The binder covers a largely helical surface on its target, a signal-transduction protein from Metallosphaera, or possibly one domain of it. Leucines and alanines share this surface with arginines and glutamates, and a tyrosine ends the chain. Our 87-residue minibinder meets it with helices 2 and 4.

Target sequence: MNVGQLVSKKIVTLSASSSVREAAKTMRENDVSSVLLVGEKGEIRAIVTERDVTRAVAEGLDYSIPAVKIGMSPVISVDRNLSVLEALEIMGEKRIRHVLVKDGDKPIGVVSLREMANALSLLAFAETSY

Starting binder: HDEEEEEGEEGLSEEERLERRIFKKQYEFILRLLEFDEETDVEELKRMLDEIEEAVKKVRHALAKEIFRAMQFIFKILLRELEEDSQ

The two are predicted to dock like this:
């Protein structure tokens, strides 16, 4: 099973100048746990996650600061043909819960640790099929 | 842990029966992980990670071992985050 098979939602993006508040609102409205921050040419500059927002709140940061200040740059990416198991090794070593999935140079989605864990359950269930 | 053999496994080899129990256990761990309440389960995560580490050492079935190793990475991520948050 490859990570490209797990891409199920459209990429959710915001301008790299967007605030923490805008990032949190966008995550909520689109029912996603992360957003990609992009520049004027659409180039991906950072990823901001719900955990980044939660940490910023706990640290007392102003919601109006740019989301890039609490996000991760560069964004860790993997090719769509990478196996789920290999992707999990990268995520563990990099201490990240989200990876950008690419087809060549083209971003095709973001896959979360939860989606990876769901994929593992499907593999385990298929091996126990009656 | 002793696991009771399930009825309806007649005709499977002992290796096939073992594989089914291993993958069912992996599935149960993954379901627990997906429903995890971070505040109350640090000791449970430690116990589950210990079980996964022992399984990685003992399991010889290649796919089952890879799945346990992948779960090991997931649980390590979650445990480290909880310990860092509690400092």
């Amino acid at each position: 099973m490859n990570v490209g098979q797990l891409v199920s939602k459209k990429i959710v993006t915001l301008s790299a100048s967007s605030s923490v508040r805008e990032a949190a609102k966008t995550m909520r409205e689109n029912d996603v746990s992360s957003v990609l921050l992009v520049g004027e040419k659409g180039e991906i500059r950072a990823i901001v996650t719900e955990r980044d927002v939660t940490r910023a709140v706990a640290e007392g940061l102003d919601y109006s600061i740019p989301a890039v200040k609490i996000g991760m740059s560069p964004v860790i990416s993997v090719d769509r043909n990478l196996s789920v198991l290999e992707a999990l090794e990268i995520m563990g070593e990099k201490r990240i819960r989200h990876v950008l999935v690419k087809d060549g140079d083209k971003p095709i989605g973001v896959v979360s640790l939860r989606e990876m864990a769901n994929a593992l359950s499907l593999l385990a269930f298929a091996e126990t099929s009656y | 842990h002793d696991e009771e053999e399930e009825e309806g496994e007649e005709g499977l080899s002992e290796e096939e029966r073992l594989e089914r129990r291993i993958f069912k256990k992996q599935y149960e761990f993954i379901l627990r992980l997906l429903e995890f309440d971070e505040e109350t389960d640090v000791e449970e995560l430690k116990r589950m990670l210990d079980e996964i580490e022992e399984a990685v050492k003992k399991v010889r079935h290649a796919l089952a071992k890879e799945i346990f190793r992948a779960m090991q990475f997931i649980f390590k991520i979650l445990l480290r985050e909880l310990e860092e948050d509690s400092q």

All structures and binding effects here are computed, not measured. Each step makes one mutation in the template, the best binder so far, and is judged against it.

## Step 1: Ala70Gly

Binder Ala70, in helix 4, rests on target Leu120. How does Ala70Gly affect the predicted favourability of binding?

Result: It goes down, and no reliable pose emerges. Glycine removes the methyl group that meets the leucine and probably loosens the helix too.

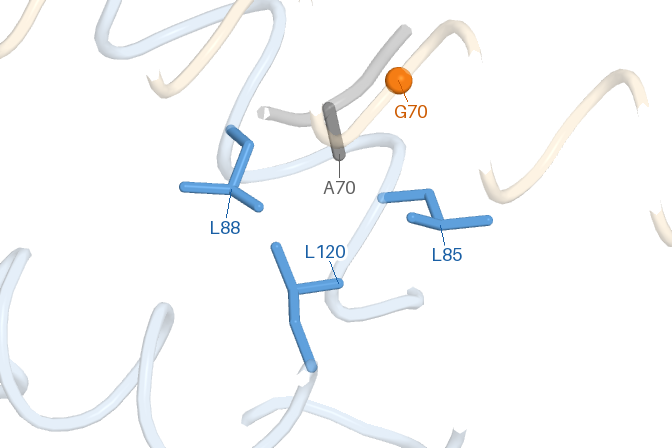
Ala70Gly overlaid on the template's pose near Leu85, Leu88 and Leu120, with the old side chain gray, the new one orange and target residues blue. In every panel, a dashed line is a polar contact in that particular model; the description keeps to bonds found in a majority of the models.

## Step 2: Phe23Arg

In helix 2, binder Phe23 lies against target Ala124, Glu127 and Thr128. Does Phe23Arg improve predicted affinity?

Result: No, it drops, and the binder's placement becomes uncertain. Arginine could in principle pair with the glutamate, but a flexible, charged chain seems a poor substitute for a flat hydrophobic ring.

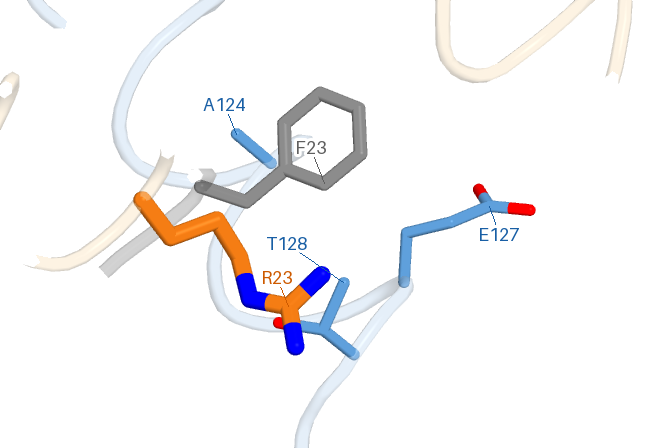
Phe23Arg with target Ala124, Glu127 and Thr128.

## Step 3: Leu34Val

Binder Leu34, in helix 2, packs against target Arg114 and shares a backbone hydrogen bond with it. Does Leu34Val affect modelled binding?

Result: It seems to: binding weakens, with no dependable pose. Valine is shorter and less comfortable in a helix, so it may fail to reach the arginine's hydrocarbon stem.

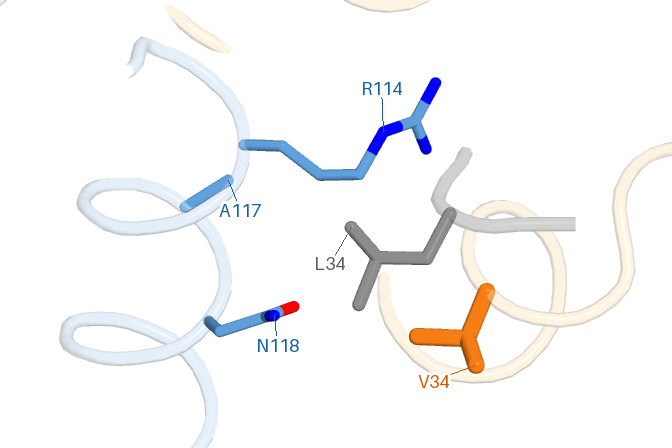
Leu34Val with target Arg114, Ala117 and Asn118.

## Step 4: Leu34Glu

Leu34Glu puts a negative charge where the binder's leucine touches target Arg114. What happens to the predicted favourability of binding?

Result: It falls, again without a trustworthy pose. With valine and glutamate both doing worse, the position appears to need leucine's combination of reach and hydrophobicity.

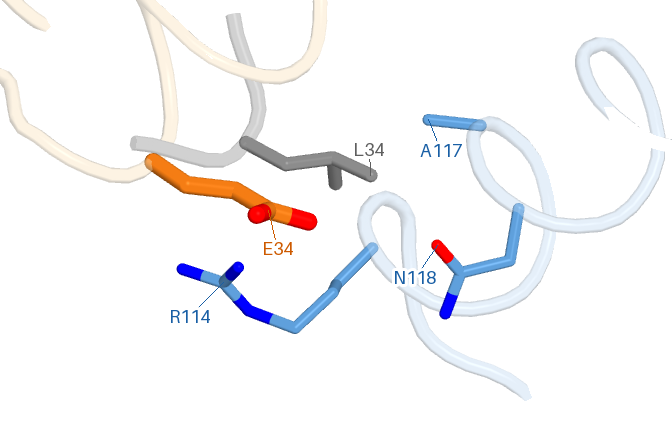
Leu34Glu overlaid on the template's pose, with target Arg114, Ala117 and Asn118.

## Step 5: Glu16Gln

Binder Glu16, in helix 2, has no lasting contact with the target. Does Glu16Gln, which removes its charge, raise predicted affinity?

Result: Yes, it improves, and this becomes the template. Gln16 makes no stable contact either, and binder Phe23 loses touch with target Thr128. The contacts don't explain the gain.

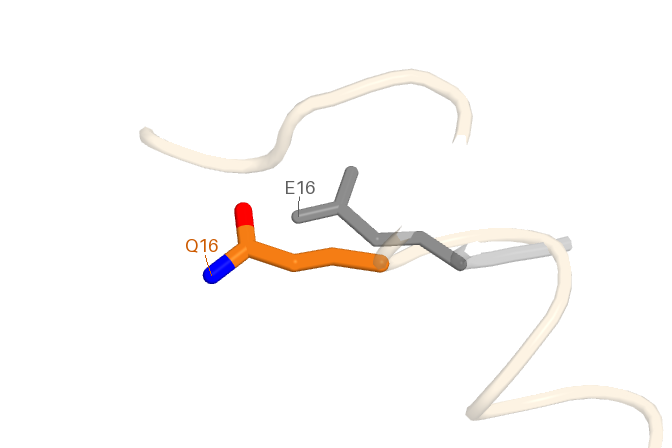
Glu16Gln, with no target residue near enough to draw.

## Step 6: Glu81Asn

In the template, binder Glu81 in helix 4 forms a salt bridge with target Arg97. Does Glu81Asn change modelled binding?

Result: It seems to: binding weakens sharply, and the pose is unresolved. Asparagine is short and neutral, so it probably loses the bridge without reaching anything that could compensate.

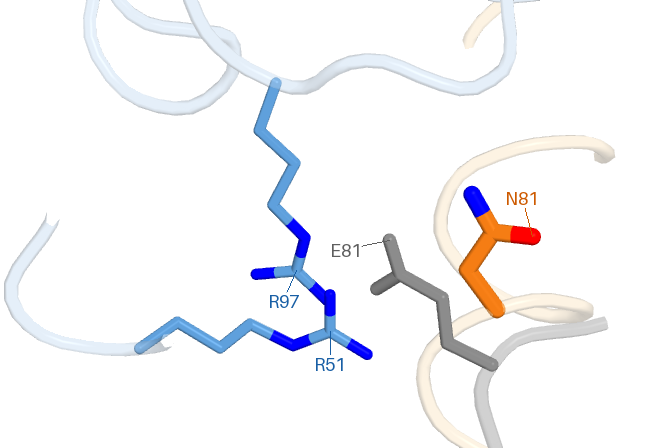
Glu81Asn overlaid on the template's pose, with target Arg51 and Arg97.

## Step 7: Ala70Gly with Gln16

Binder Ala70 still sits on target Leu120. How does Ala70Gly affect the predicted favourability of binding in this template?

Result: It goes down steeply, with no reliable pose. Two backgrounds now suggest that alanine matters here, for its small contact, its support of the helix, or both.

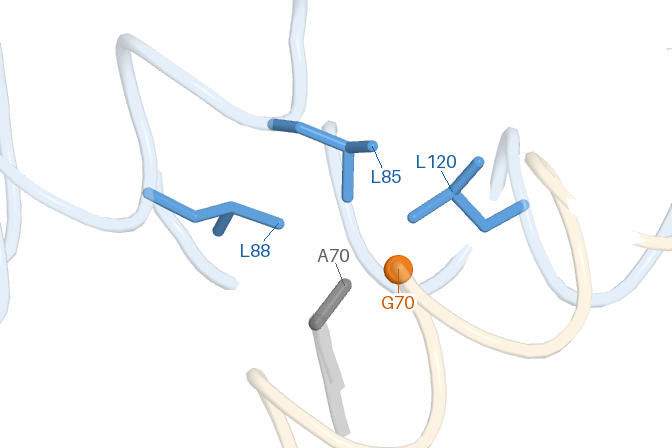
Ala70Gly with target Leu85, Leu88 and Leu120.

## Step 8: Phe73Leu

Binder Phe73, in helix 4, leans on target Leu88 and Glu89. Does Phe73Leu improve predicted affinity?

Result: Yes, it rises, and the mutation is carried forward. Leu73 keeps only the Leu88 contact, but binder Phe23 now meets target Ser121, and binder Ile74 meets target Met116. A smaller, helix-friendly hydrophobic residue may let the surfaces settle together better.

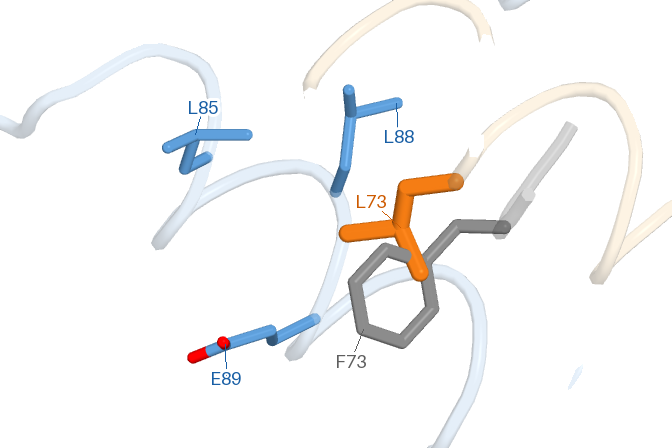
Phe73Leu with target Leu85, Leu88 and Glu89.

## Step 9: Ile74Ala

Next door, binder Ile74 nestles among target Leu88, Met116 and Ala117. Does Ile74Ala affect modelled binding?

Result: It seems to: binding is much weaker, and the binder cannot be placed with confidence. Alanine probably leaves a hole in a patch that needs hydrophobic bulk.

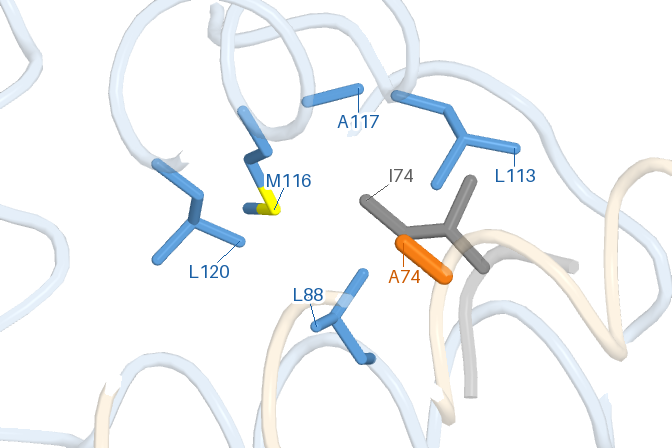
Ile74Ala with target Leu88, Leu113, Met116, Ala117 and Leu120.

## Step 10: Glu81Trp

Binder Glu81 now forms salt bridges with target Arg51 and Arg97. How does Glu81Trp affect the predicted favourability of binding?

Result: It is about the same, so the template stays. Trp81 packs against target Gly92, Arg95, Arg97 and Leu113 and hydrogen-bonds to the Gly92 backbone. The pose shifts, rearranging helix 2's contacts. The large ring seems to repay the lost bridges, as little asparagine could not.

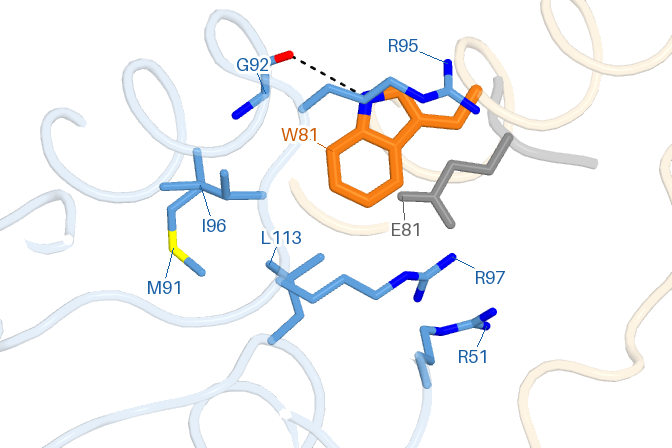
Glu81Trp with target residues including Arg51, Gly92, Arg95, Arg97 and Leu113.

## Step 11: Leu63Lys

Binder Leu63, in helix 4, lies against target Glu127. Does Leu63Lys strengthen predicted affinity?

Result: No, it drops. Lys63 keeps the packing and adds a salt bridge to Glu127. Elsewhere, helix 2 gains contacts with target Tyr130 but loses others with Ser121 and Thr128. The bridge may be worth little, since both charges are also well served by water, but the contacts don't clearly explain the decline.

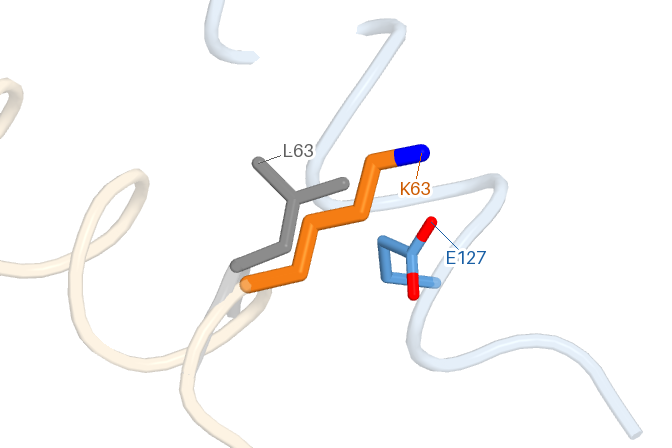
Leu63Lys with target Glu127.

## Step 12: Arg80Met

Binder Arg80, in helix 4, hydrogen-bonds to the backbone of target Gly92 and packs against target Arg95, despite their like charges. Does Arg80Met alter modelled binding?

Result: It seems to: binding weakens. Met80 only grazes Arg95 and cannot donate the hydrogen bond. Those losses apparently outweigh both the relief from repulsion and gains elsewhere, such as a salt bridge from binder Asp85 to target Arg51.

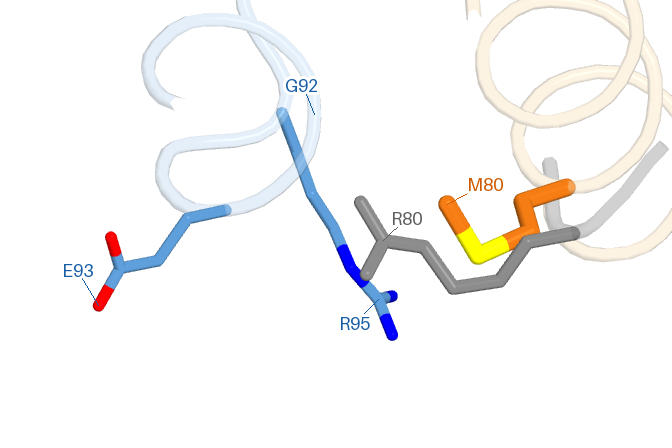
Arg80Met with target Gly92, Glu93 and Arg95.

## Step 13: Leu73Pro

Binder Leu73 touches target Leu88 from within helix 4. What does Leu73Pro do to the predicted favourability of binding?

Result: It goes down sharply, leaving no dependable pose. Phenylalanine and leucine both fit a helix, whereas proline lacks the backbone NH and probably kinks it.

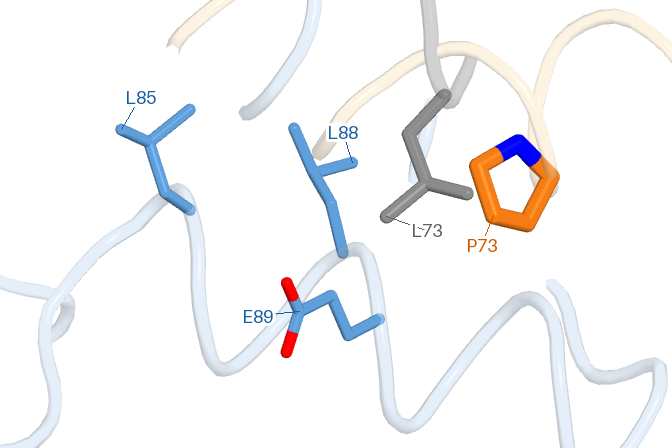
Leu73Pro with target Leu85, Leu88 and Glu89.

## Step 14: Ile74Arg

Back to binder Ile74, which contacts target Leu88, Met116 and Ala117. Does Ile74Arg improve predicted affinity?

Result: No, it falls a long way, and the pose is uncertain. Arginine has the bulk alanine lacked but would bury a charge. The site seems to need both size and hydrophobicity.

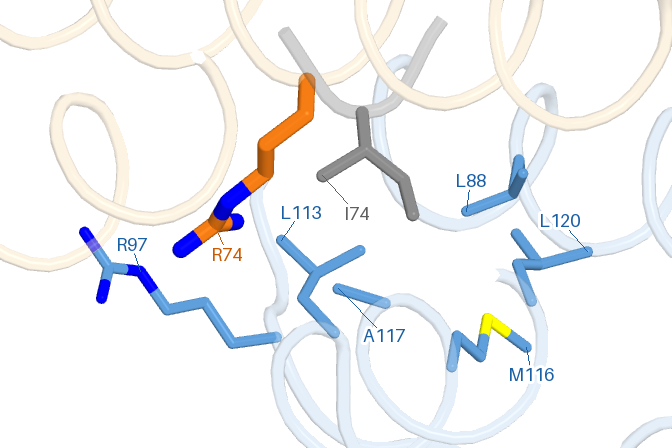
Ile74Arg overlaid on the template's pose, with target residues including Leu88, Leu113, Met116 and Ala117.

## Step 15: Leu78Ala

Binder Leu78, in helix 4, just brushes target Arg97 and Leu113. Does Leu78Ala affect modelled binding?

Result: It seems to: binding weakens. Ala78 has no persistent target contact, and binder Phe23 parts from target Ser121. Leucine may help close off the hydrophobic patch or brace the binder's own fold.

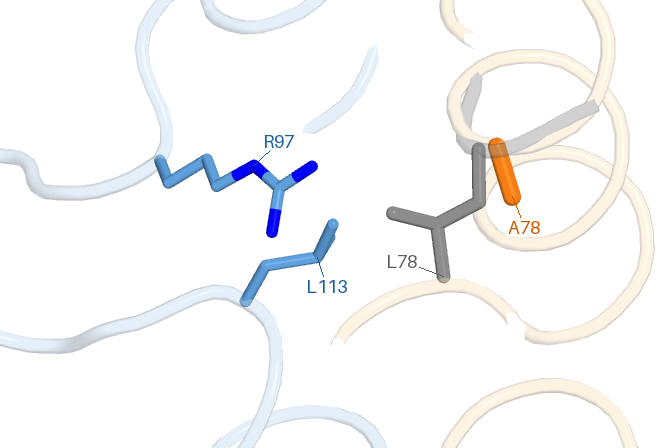
Leu78Ala with target Arg97 and Leu113.

## Step 16: Leu78Arg

Leu78Arg puts a long, charged side chain at the same binder position, beside target Arg97 and Leu113. How does the predicted favourability of binding respond?

Result: It goes down. Arg78 sits near the like charges of target Arg51 and Arg97. Binder Asp37 gains a salt bridge to Arg97, but other contacts vanish, including binder Met71 with target Leu120. Repulsion probably compounds the loss of leucine's packing.

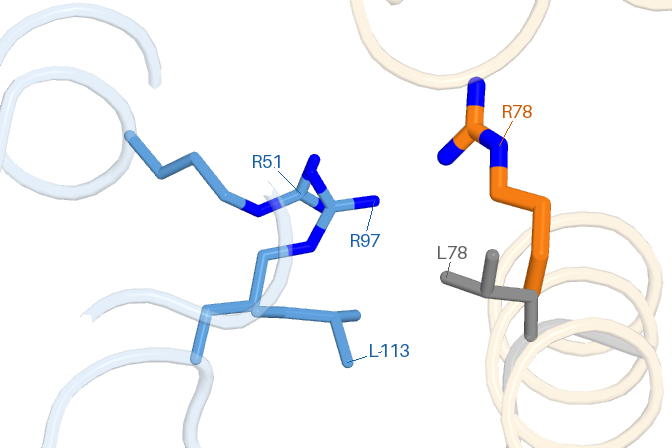
Leu78Arg with target Arg51, Arg97 and Leu113.

## Step 17: Leu31Phe

Binder Leu31, in helix 2, makes only glancing contact with target Asn118. Does Leu31Phe improve predicted affinity?

Result: Yes, it improves, giving a new template. Phe31 packs against target Ala117 and Asn118, probably filling space that leucine left open. Binder Gln16 and Glu19 also engage target Tyr130, and binder Ile74 reaches target Leu113, though contacts with target Thr128 and Met1 are lost.

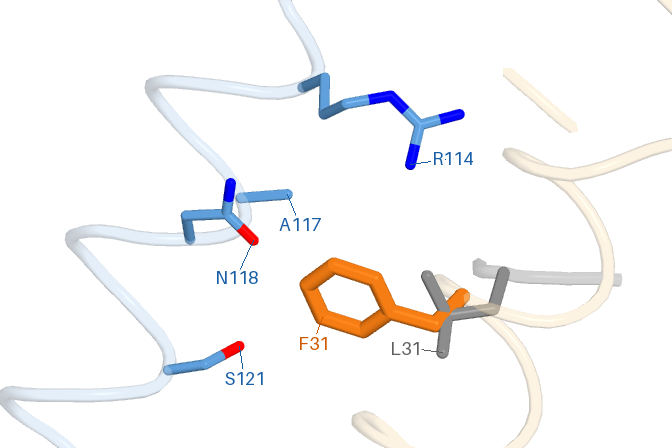
Leu31Phe with target Arg114, Ala117, Asn118 and Ser121.

## Step 18: Glu35Asp

Binder Glu35, in helix 2, forms a salt bridge with target Arg114. Does Glu35Asp affect modelled binding?

Result: It seems to: binding improves, and the mutation joins the template. Asp35 makes the same bridge, so the contacts don't account for the gain. A shorter side chain might give up less freedom when it pairs.

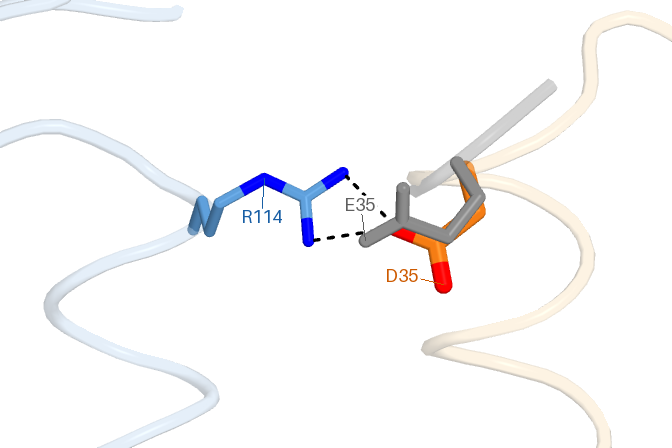
Glu35Asp with target Arg114.

## Step 19: Leu63Lys with Phe31 and Asp35

Binder Leu63 still rests against target Glu127. How does Leu63Lys affect the predicted favourability of binding now?

Result: It is essentially unaffected, and leucine stays. Lys63 again packs against Glu127 and bridges to it, while binder Glu81 gains a bridge to target Arg51. In neither background does the added charge pair bring a net benefit.

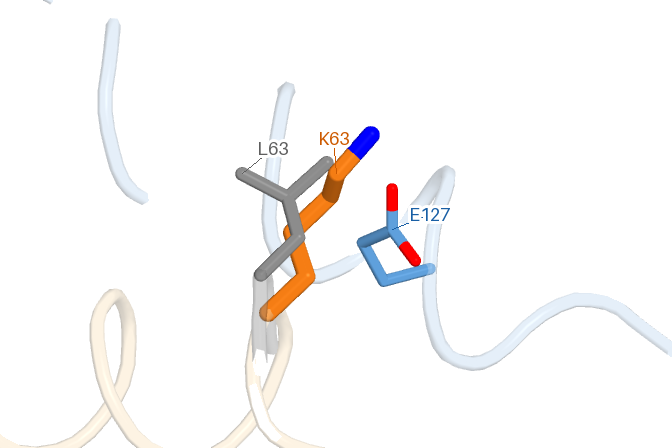
Leu63Lys with target Glu127.

## What this target wants

The best design carries Glu16Gln, Leu31Phe, Glu35Asp and Phe73Leu. It is predicted to bind far better than the starting binder, with a confidently modelled interface.

Final binder: HDEEEEEGEEGLSEEQRLERRIFKKQYEFIFRLLDFDEETDVEELKRMLDEIEEAVKKVRHALAKEIFRAMQLIFKILLRELEEDSQ

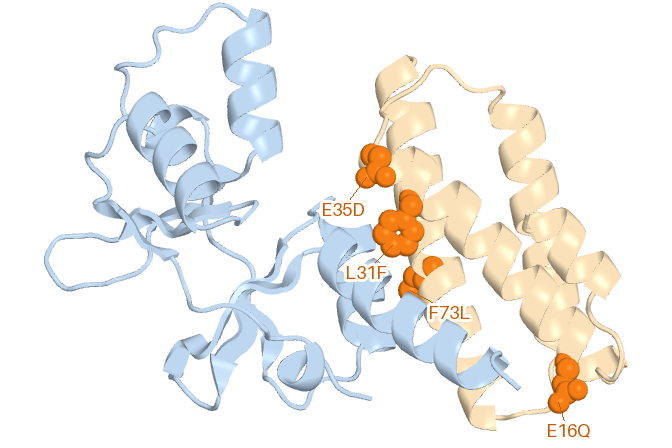
The final complex, with the target pale blue, the binder pale orange and the side chains that differ from the start as orange spheres.

The predictions favor a hydrophobic stripe along binder helix 4. Ile74 sits at its heart, against target Leu88, Leu113, Met116 and Ala117, and seems to need a substantial nonpolar side chain. Around it, they favor alanine over glycine at 70, leucine over phenylalanine at 73, and leucine at 78. Binder Ile67, Met71 and Ile77 extend the stripe but were never varied.

On binder helix 2, the predictions favor aromatic rings at 23 and 31, lying along the target helix from Ala117 to Phe125, and leucine at 34 against target Arg114. Glutamine is preferred to glutamate at 16, for reasons that remain unclear.

The favored polar contacts lie at the edges: binder Asp35 with target Arg114, binder Arg80 with the target's Gly92 backbone, and binder Glu81 with target Arg97. Tryptophan does about as well at 81 through packing, while asparagine does much worse.

The predictions argue against glycine at 70, proline at 73, smaller side chains at 34, 74 and 78, and charges at 23, 34, 74 and 78. Even where a new salt bridge forms, as at 63, it is no guarantee of better predicted binding.